Reshaping a nanobody against a bacterial DUF4440 protein

The target is a bacterial DUF4440 domain-containing protein.

Target sequence: MKVKVLSIKPLTEDVAIVLTASGAGKDATIRYEKLQTLMMIRRSDRWTCAAFQNTDMSPRAKSLYNSSQ

Starting nanobody, numbered sequentially along the chain: QVQLVESGGGLVQAGGSLRLSCAASRRILFLYSMAWFRQAPGKEREFVAKIRWSGGSTTYGDSVKGRFTISRDKGKNTVYLQMDSLKPEDTAVYYCAAEIILDTGEFTFTQKYWGQGTQVTVSS

Backbone model:
């Protein structure tokens, strides 16, 4: 399984939302099929995941993230 | 995803100093740790120093504690390694690295990115 970080959105100095895409394959043939949303929290300068959602990509999202590389 | 470019390597006499720089292409390093590693000929890559980007906490390899200082400039997306009291044993190619670890309990994503390295040679 391969995962790509799509965005990191800081909400505060200690809270960030991270979007990722995941899929199967190798190198240029990776097919991204799922999106993840992670709520990341920093405590004592360490980041941990406080909440997590894993969802299937819509057909539009598959087209966007697999064609744009 | 993250491109890293090191600079500042060169030849220096024992006891001297050098400052290495590593410029990162990614604008948001918020959750990343930045690190320096080194590799001398015939040896495995060795951890040198790490800094957590957001809070700035640092960790050092035993062989460099008290002599090397890692720091970062958030405005320039750059991490530095100040190397003082250099010894011939410090001769190596120095690599900048960036690491992100995302652990959800269902999966763990770890990605580490490497620069191409910069040569440091310490002559006696």
């Amino acid at each position: 399984m391969k995962v790509k970080v799509l965005s990191i959105k800081p909400l505060t100095e200690d809270v960030a939302i991270v979007l990722t895409a995941s899929g199967a394959g190798k190198d240029a043939t990776i097919r991204y099929e799922k999106l993840q949303t992670l709520m990341m929290i920093r405590r004592s300068d360490r980041w941990t995941c406080a909440a997590f959602q894993n969802t299937d990509m819509s057909p539009r999202a598959k087209s966007l993230y697999n064609s744009s590389q | 995803q993250v491109q890293l470019v090191e600079s500042g390597g060169g030849l220096v006499q024992a006891g001297g100093s050098l400052r290495l720089s590593c410029a990162a292409s990614r604008r948001i390093l918020f959750l990343y740790s930045m690190a320096w590693f080194r590799q001398a000929p015939g040896k495995e890559r060795e951890f040198v120093a790490k800094i957590r980007w957001s809070g700035g906490s640092t960790t050092y390899g035993d062989s460099v504690k008290g002599r090397f200082t890692i720091s970062r400039d958030k405005g320039k997306n750059t991490v530095y390694l100040q190397m003082d009291s250099l010894k011939p044993e410090d001769t190596a190619v120095y690599y900048c690295a960036a690491e992100i670890i995302l652990d959800t309990g269902e999966f763990t994503f770890t990605q580490k990115y490497w620069g191409q390295g910069t040569q440091v040679t310490v002559s006696s």

Every structure and effect described here is computed by prediction, and none is measured.

Problem: What happens with L31D in the nanobody's CDR1 and R52H in its CDR2?

Solution: The pair is predicted to diminish binding sharply. The candidate has no reliable pose, so only the old contacts can guide us. L31 rests against target I8, M40 and W47, an oily patch that probably suits aspartate poorly, while R52 hydrogen-bonds to the backbone of target D45. The starting design remains the incumbent.

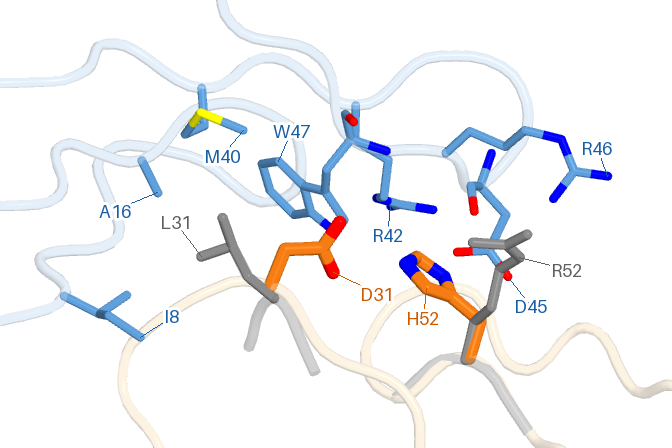
L31D and R52H laid onto the earlier pose near target I8, M40, D45 and W47, with old side chains gray, new ones orange and target residues blue. The close-ups each come from a single predicted structure, whose polar contacts are dashed; the text goes by what most predictions agree on, which may be fewer bonds.

Problem: How do F30L in CDR1, G55K in CDR2 and D103G in CDR3 fare?

Solution: The modelled interaction gets weaker, and the pose changes. L30 keeps target P10 and E13 and adds T12, but gives up the phenylalanine's contacts with A16 and W47. K55 loses the glycine's backbone hydrogen bond to target D45, and position 103 stays marginal. The incumbent stands.

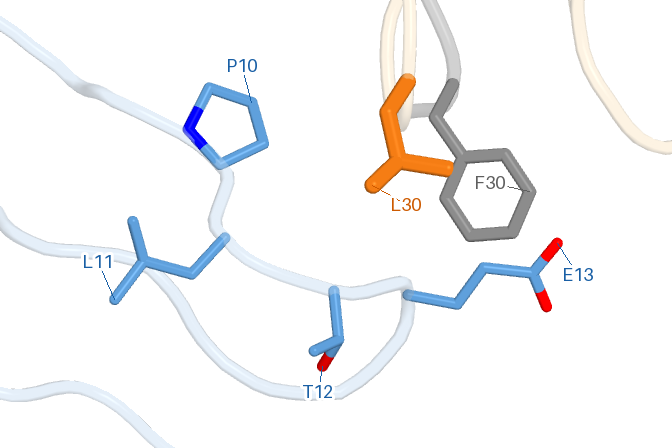
F30L near target P10, T12 and E13, with the old binder laid onto the new pose.

Problem: What about Y32L in CDR1 with S54P in CDR2?

Solution: Predicted binding falls steeply. The nanobody sits differently, and neither new residue holds a contact. Y32 only grazed target I8, but S54 touched target R42 and hydrogen-bonded to W47. Proline has no hydroxyl and restricts the backbone, which may upset the loop. Both substitutions are dropped.

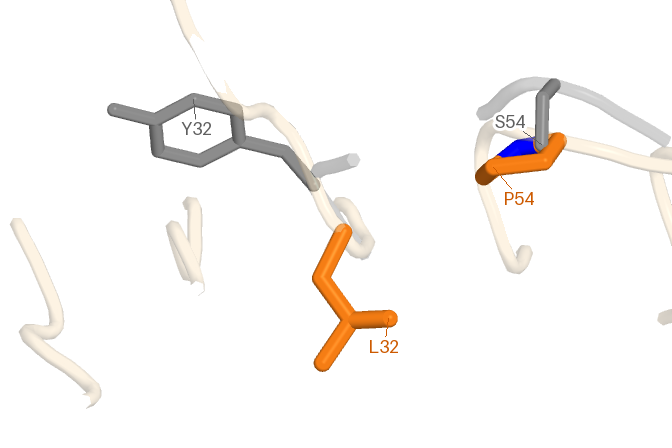
S54P and Y32L, with the old binder laid onto the new pose and no target residue close enough to draw.

Problem: What follows from G55D and S57G in CDR2, plus D103L?

Solution: The modelled interaction gets much weaker, with no dependable pose. In the incumbent, G55 and S57 both hydrogen-bond to target D45. Putting an acid beside that acid while removing the serine's hydroxyl is a plausible cause, though D103L may contribute. The incumbent stays.

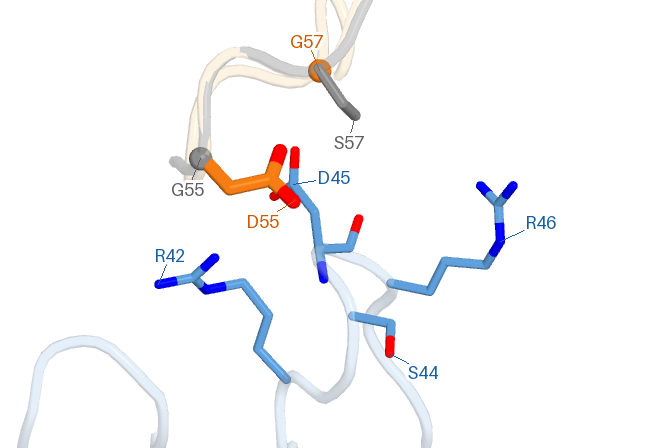
G55D and S57G laid onto the earlier pose near target R42, D45 and R46.

Problem: How does CDR1 respond to I28T and F30M?

Solution: Together they are predicted to boost binding. T28 still touches target I8. M30 keeps target P10, E13, A16 and W47, reaches I8, and adds a backbone hydrogen bond to W47, while the nanobody's S54 loses its own bond to that residue. Flexible methionine may let the loop settle closer. This candidate becomes the incumbent.

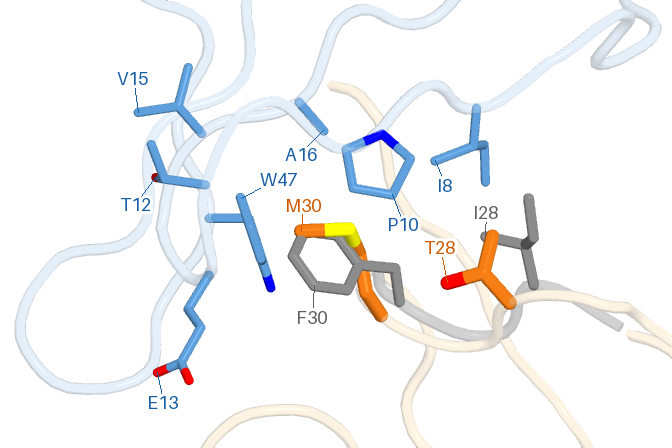
F30M and I28T beside target I8, P10, E13, A16 and W47.

Problem: What do G56D and S57R in CDR2 do alongside I100M in CDR3?

Solution: They are predicted to diminish binding. Positions 55, 56 and 57 all lose their hydrogen bonds to target D45, and R57 only brushes it despite the opposite charge. M100 lightly touches target V5 and I8. The loop's fit seems to matter more than an available positive charge. The candidate is set aside.

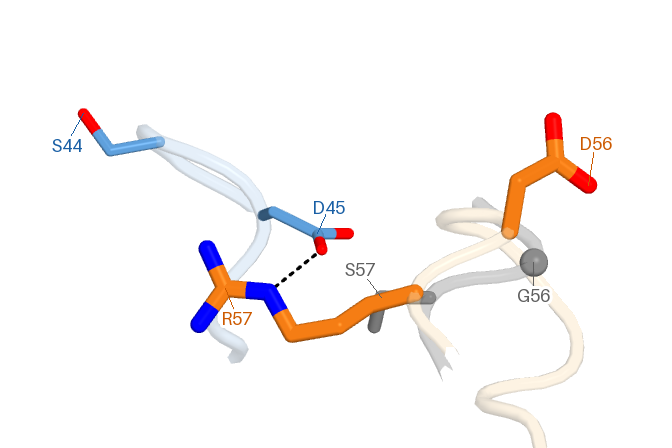
S57R and G56D near target S44 and D45.

Problem: Where do G56F, S57G and the CDR3 substitution Q111I lead?

Solution: The modelled interaction weakens. F56 keeps its backbone bond to target D45 and the nanobody's R52 gains a salt bridge there, but positions 55 and 57 let go. I111 trades a hydrogen bond to the backbone of target V3 for nonpolar contact. The lost bonds may outweigh the gains, and the incumbent holds.

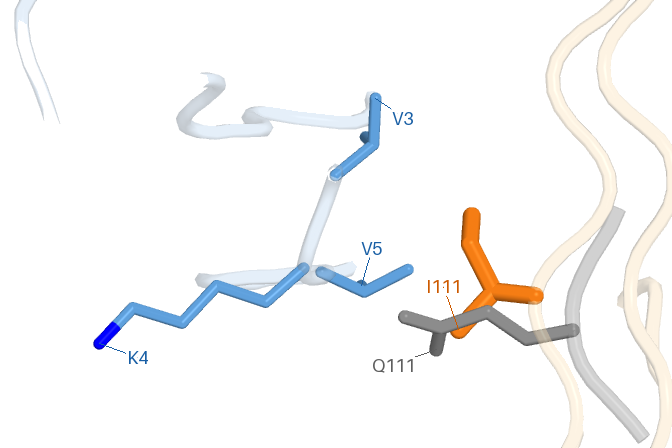
Q111I beside target V3, K4 and V5.

Problem: What is the effect of R26W in CDR1 with R52Q and S54R?

Solution: Predicted binding declines. W26 loses the arginine's slight contact with target V5 and I8. Q52 keeps target D45 but leaves R46, removing both a contact and a pairing of like charges. R54 touches target R42 and W47 as serine did, perhaps introducing a new repulsion with R42. None is retained.

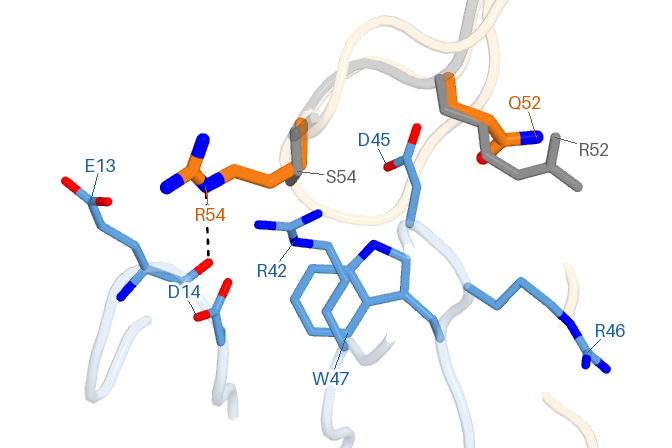
S54R and R52Q near target R42, D45, R46 and W47.

Problem: How do M30Y and L31M compare with the incumbent?

Solution: This pair is predicted to diminish binding. Y30 hydrogen-bonds to the backbone of target T12, E13 and V15, but lacks the backbone bond to W47. M31 exchanges target I8 for V18, and the nanobody's S54 slips off W47. New hydrogen bonds apparently do not make up for the rearrangement, and the incumbent remains.

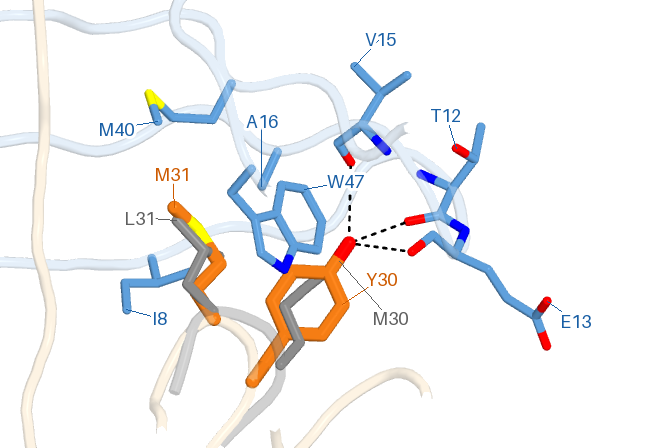
M30Y and L31M among target I8, T12, E13, V15, M40 and W47.

Problem: What comes of L31F, S54D and the CDR3 substitution F109H?

Solution: The modelled interaction gets far weaker. F31 leaves target I8 and M40 for P10, though it keeps W47 and forms a backbone bond to it. D54 makes no lasting contact, H109 loses target V5, and G55 and G56 release target D45. With losses in every CDR, blame is hard to assign. The candidate is discarded.

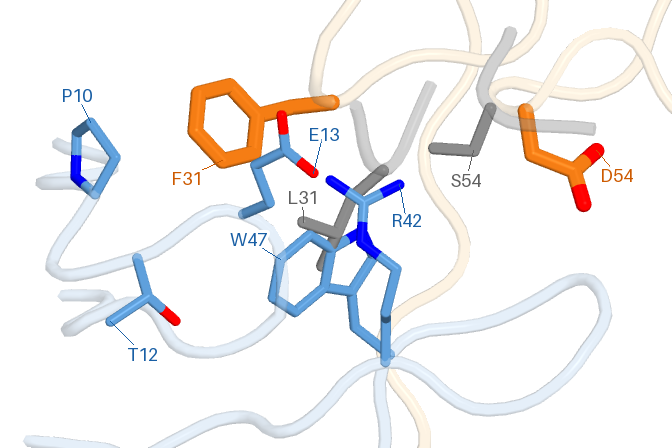
L31F and S54D near target P10, R42 and W47, with the old binder laid onto the new pose.

Problem: What if L31M is paired with L102G in CDR3?

Solution: Binding is predicted to drop. M31 again swaps target I8 for V18. L102 lay against target L38 and M40, and glycine has no side chain to cover that hydrophobic surface. Other CDR3 residues pick up contacts, seemingly too little to compensate. The incumbent is unchanged.

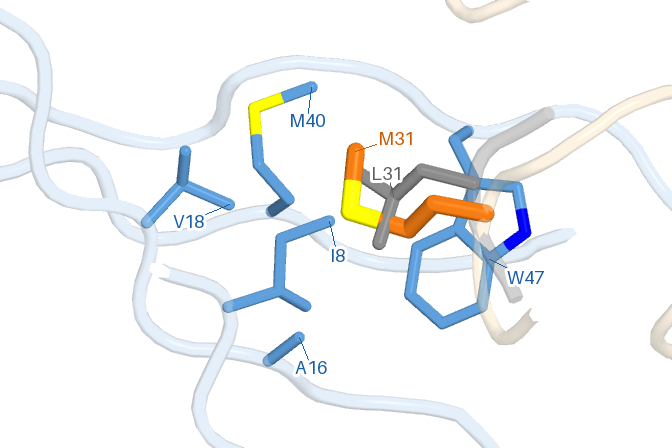
L31M beside target I8, V18, M40 and W47.

Problem: How do G55N and F109W perform?

Solution: The computed interaction gets weaker. N55 hydrogen-bonds to target D45 in place of the glycine's backbone bond, but the nanobody's R52 and G56 lose their hold on D45. W109 keeps target V3 and turns from V5 toward Q36 and F52. Despite new bonds from R26 and S54, the disturbed CDR2 may be costly. Neither substitution is kept.

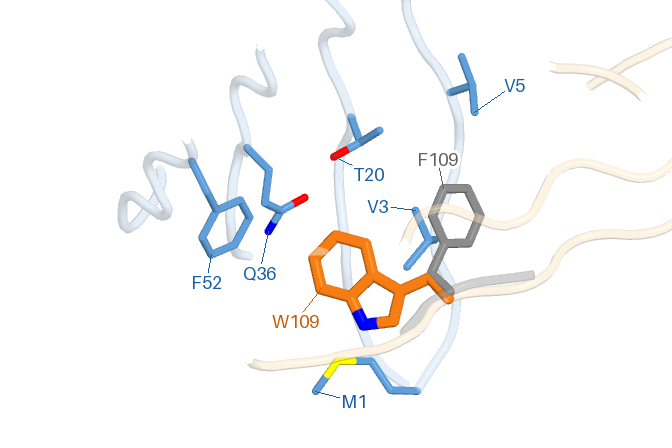
F109W near target V3, V5, Q36 and F52.

Problem: What do S54L and the CDR3 substitution F107R bring?

Solution: They are predicted to diminish binding. L54 keeps target R42 but loses W47. F107 lay against target F52, whereas R107 only skims target M1 and N54, so a likely useful aromatic contact disappears. The nanobody's G56 also loses target D45, and T104 loses L38. The incumbent stays.

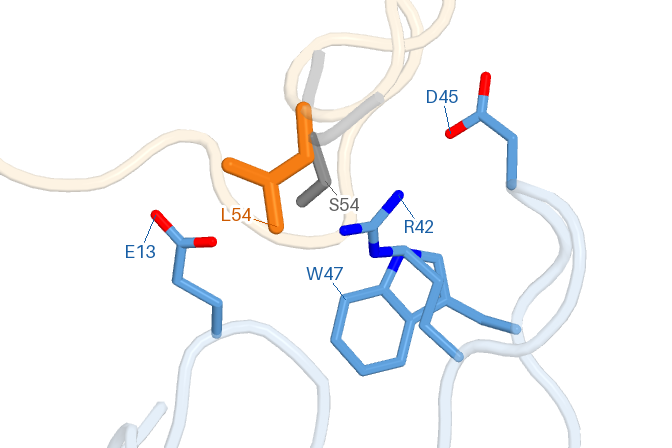
S54L near target R42, D45 and W47.

Problem: What happens with M30F and, in CDR3, E106S?

Solution: The modelled interaction gets weaker. F30 touches the same target residues as methionine, but without the backbone bond to W47. The short S106 hardly reaches target F52, which the longer glutamate leaned against. Either loss could matter, and both substitutions are dropped.

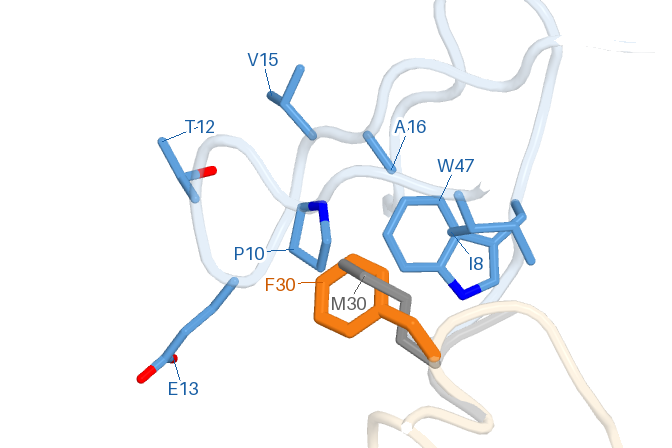
M30F beside target I8, P10, E13, A16 and W47.

Problem: How does the combination L31F, R52K and G56N fare?

Solution: Predicted binding suffers heavily, and no trustworthy pose emerges. The substitutions affect both the leucine on target I8, M40 and W47 and the CDR2 residues around target D45. A rigid ring may fit poorly at 31, but that is unproven. The incumbent holds.

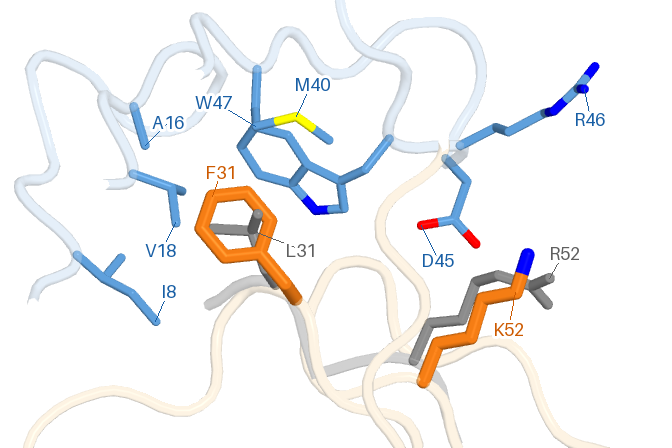
L31F and R52K near target I8, M40, D45, R46 and W47.

Problem: What results from Y32F, I100M and F109V?

Solution: The modelled interaction gets stronger. M100 rests on target I8, which isoleucine only grazed. V109 keeps target V3 and exchanges V5 for T20, while the nanobody's Q111 takes up V5 and L102 gains V18. F32 makes no steady contact. A smaller residue at 109 may let CDR3 settle onto the target's strands, though the credit belongs to the set. This is the new incumbent.

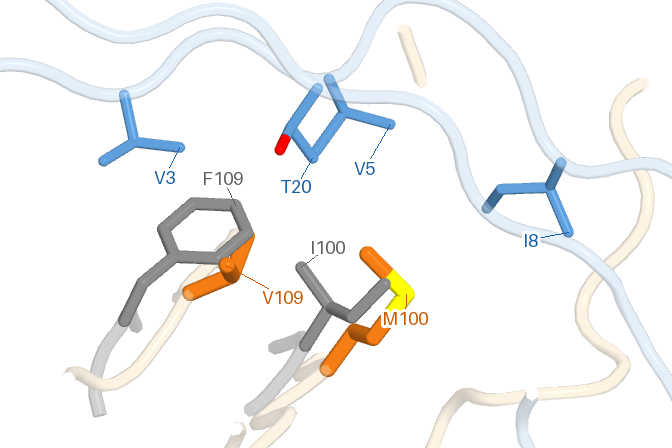
F109V and I100M beside target V3, V5, I8 and T20.

Problem: What do L31W and the CDR3 substitution T104I do?

Solution: They are predicted to diminish binding greatly, leaving no credible pose. Tryptophan may be too bulky for the leucine's place against target I8, M40 and W47. Isoleucine also enlarges position 104, where threonine touches target L38 and F52. The candidate is dropped.

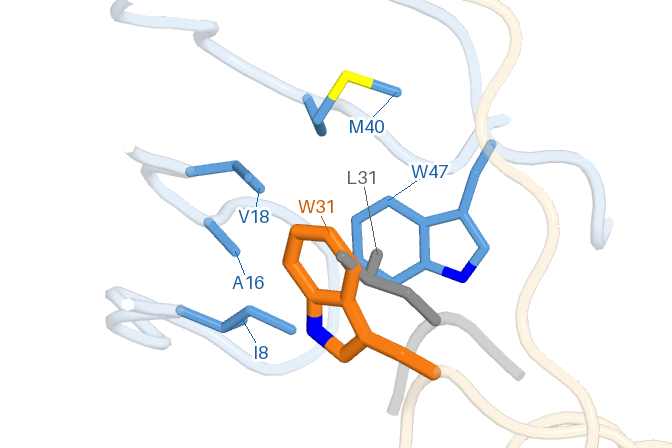
L31W near target I8, V18, M40 and W47.

Problem: How do M30F and E106G affect the incumbent?

Solution: Modelled binding weakens. F30 again lacks the backbone bond to target W47, and G106 loses target F52 altogether. The nanobody's T104 gains target C49 and F107 gains S22, apparently without offsetting those losses. The incumbent stands.

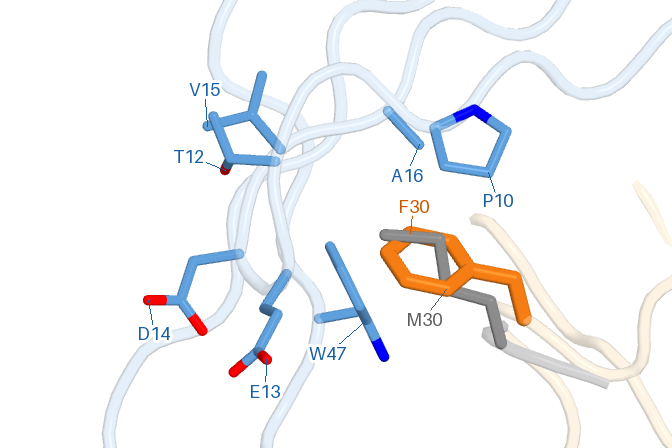
M30F beside target P10, E13, A16 and W47.

The best design overall carries I28T, F30M, Y32F, I100M and F109V. It has a confidently modelled interface and is predicted to bind far more strongly than the start.

Final sequence: QVQLVESGGGLVQAGGSLRLSCAASRRTLMLFSMAWFRQAPGKEREFVAKIRWSGGSTTYGDSVKGRFTISRDKGKNTVYLQMDSLKPEDTAVYYCAAEMILDTGEFTVTQKYWGQGTQVTVSS

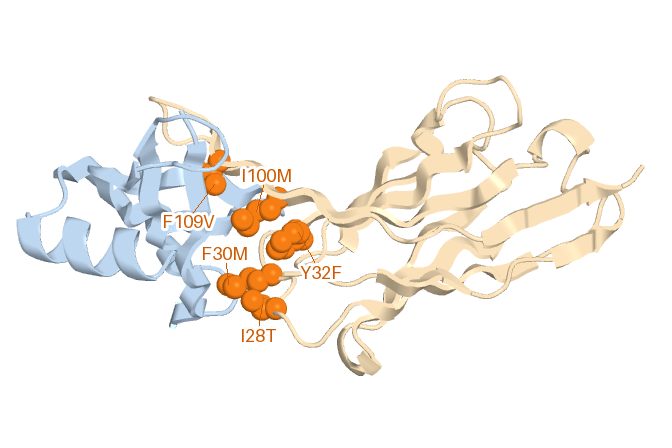
The final complex, with the target pale blue, the binder pale orange and side chains that differ from the start as orange spheres.

So what does this target want? Every candidate changes several positions, so these preferences are inferences. In CDR1, the predictions favor flexible methionine at 30, with its backbone bonded to target W47, and leucine at 31 against target I8, M40 and W47. Every candidate with an acid or a ring at 31 fares much worse.

In CDR2, they favor keeping R52 and the small residues S54, G55, G56 and S57, the last three hydrogen-bonding to target D45. Bulk, added charge or proline at 54 to 57 is best avoided, as is losing the serine at 57.

In CDR3, they favor nonpolar cover for the target's strands: M100 on target I8, L102 on V18, L38 and M40, and compact V109 on V3 and T20. Around target F52, the predictions prefer T104, the long E106 and the aromatic F107, and they disfavor candidates that trim 102 or 106 or put a charge at 107.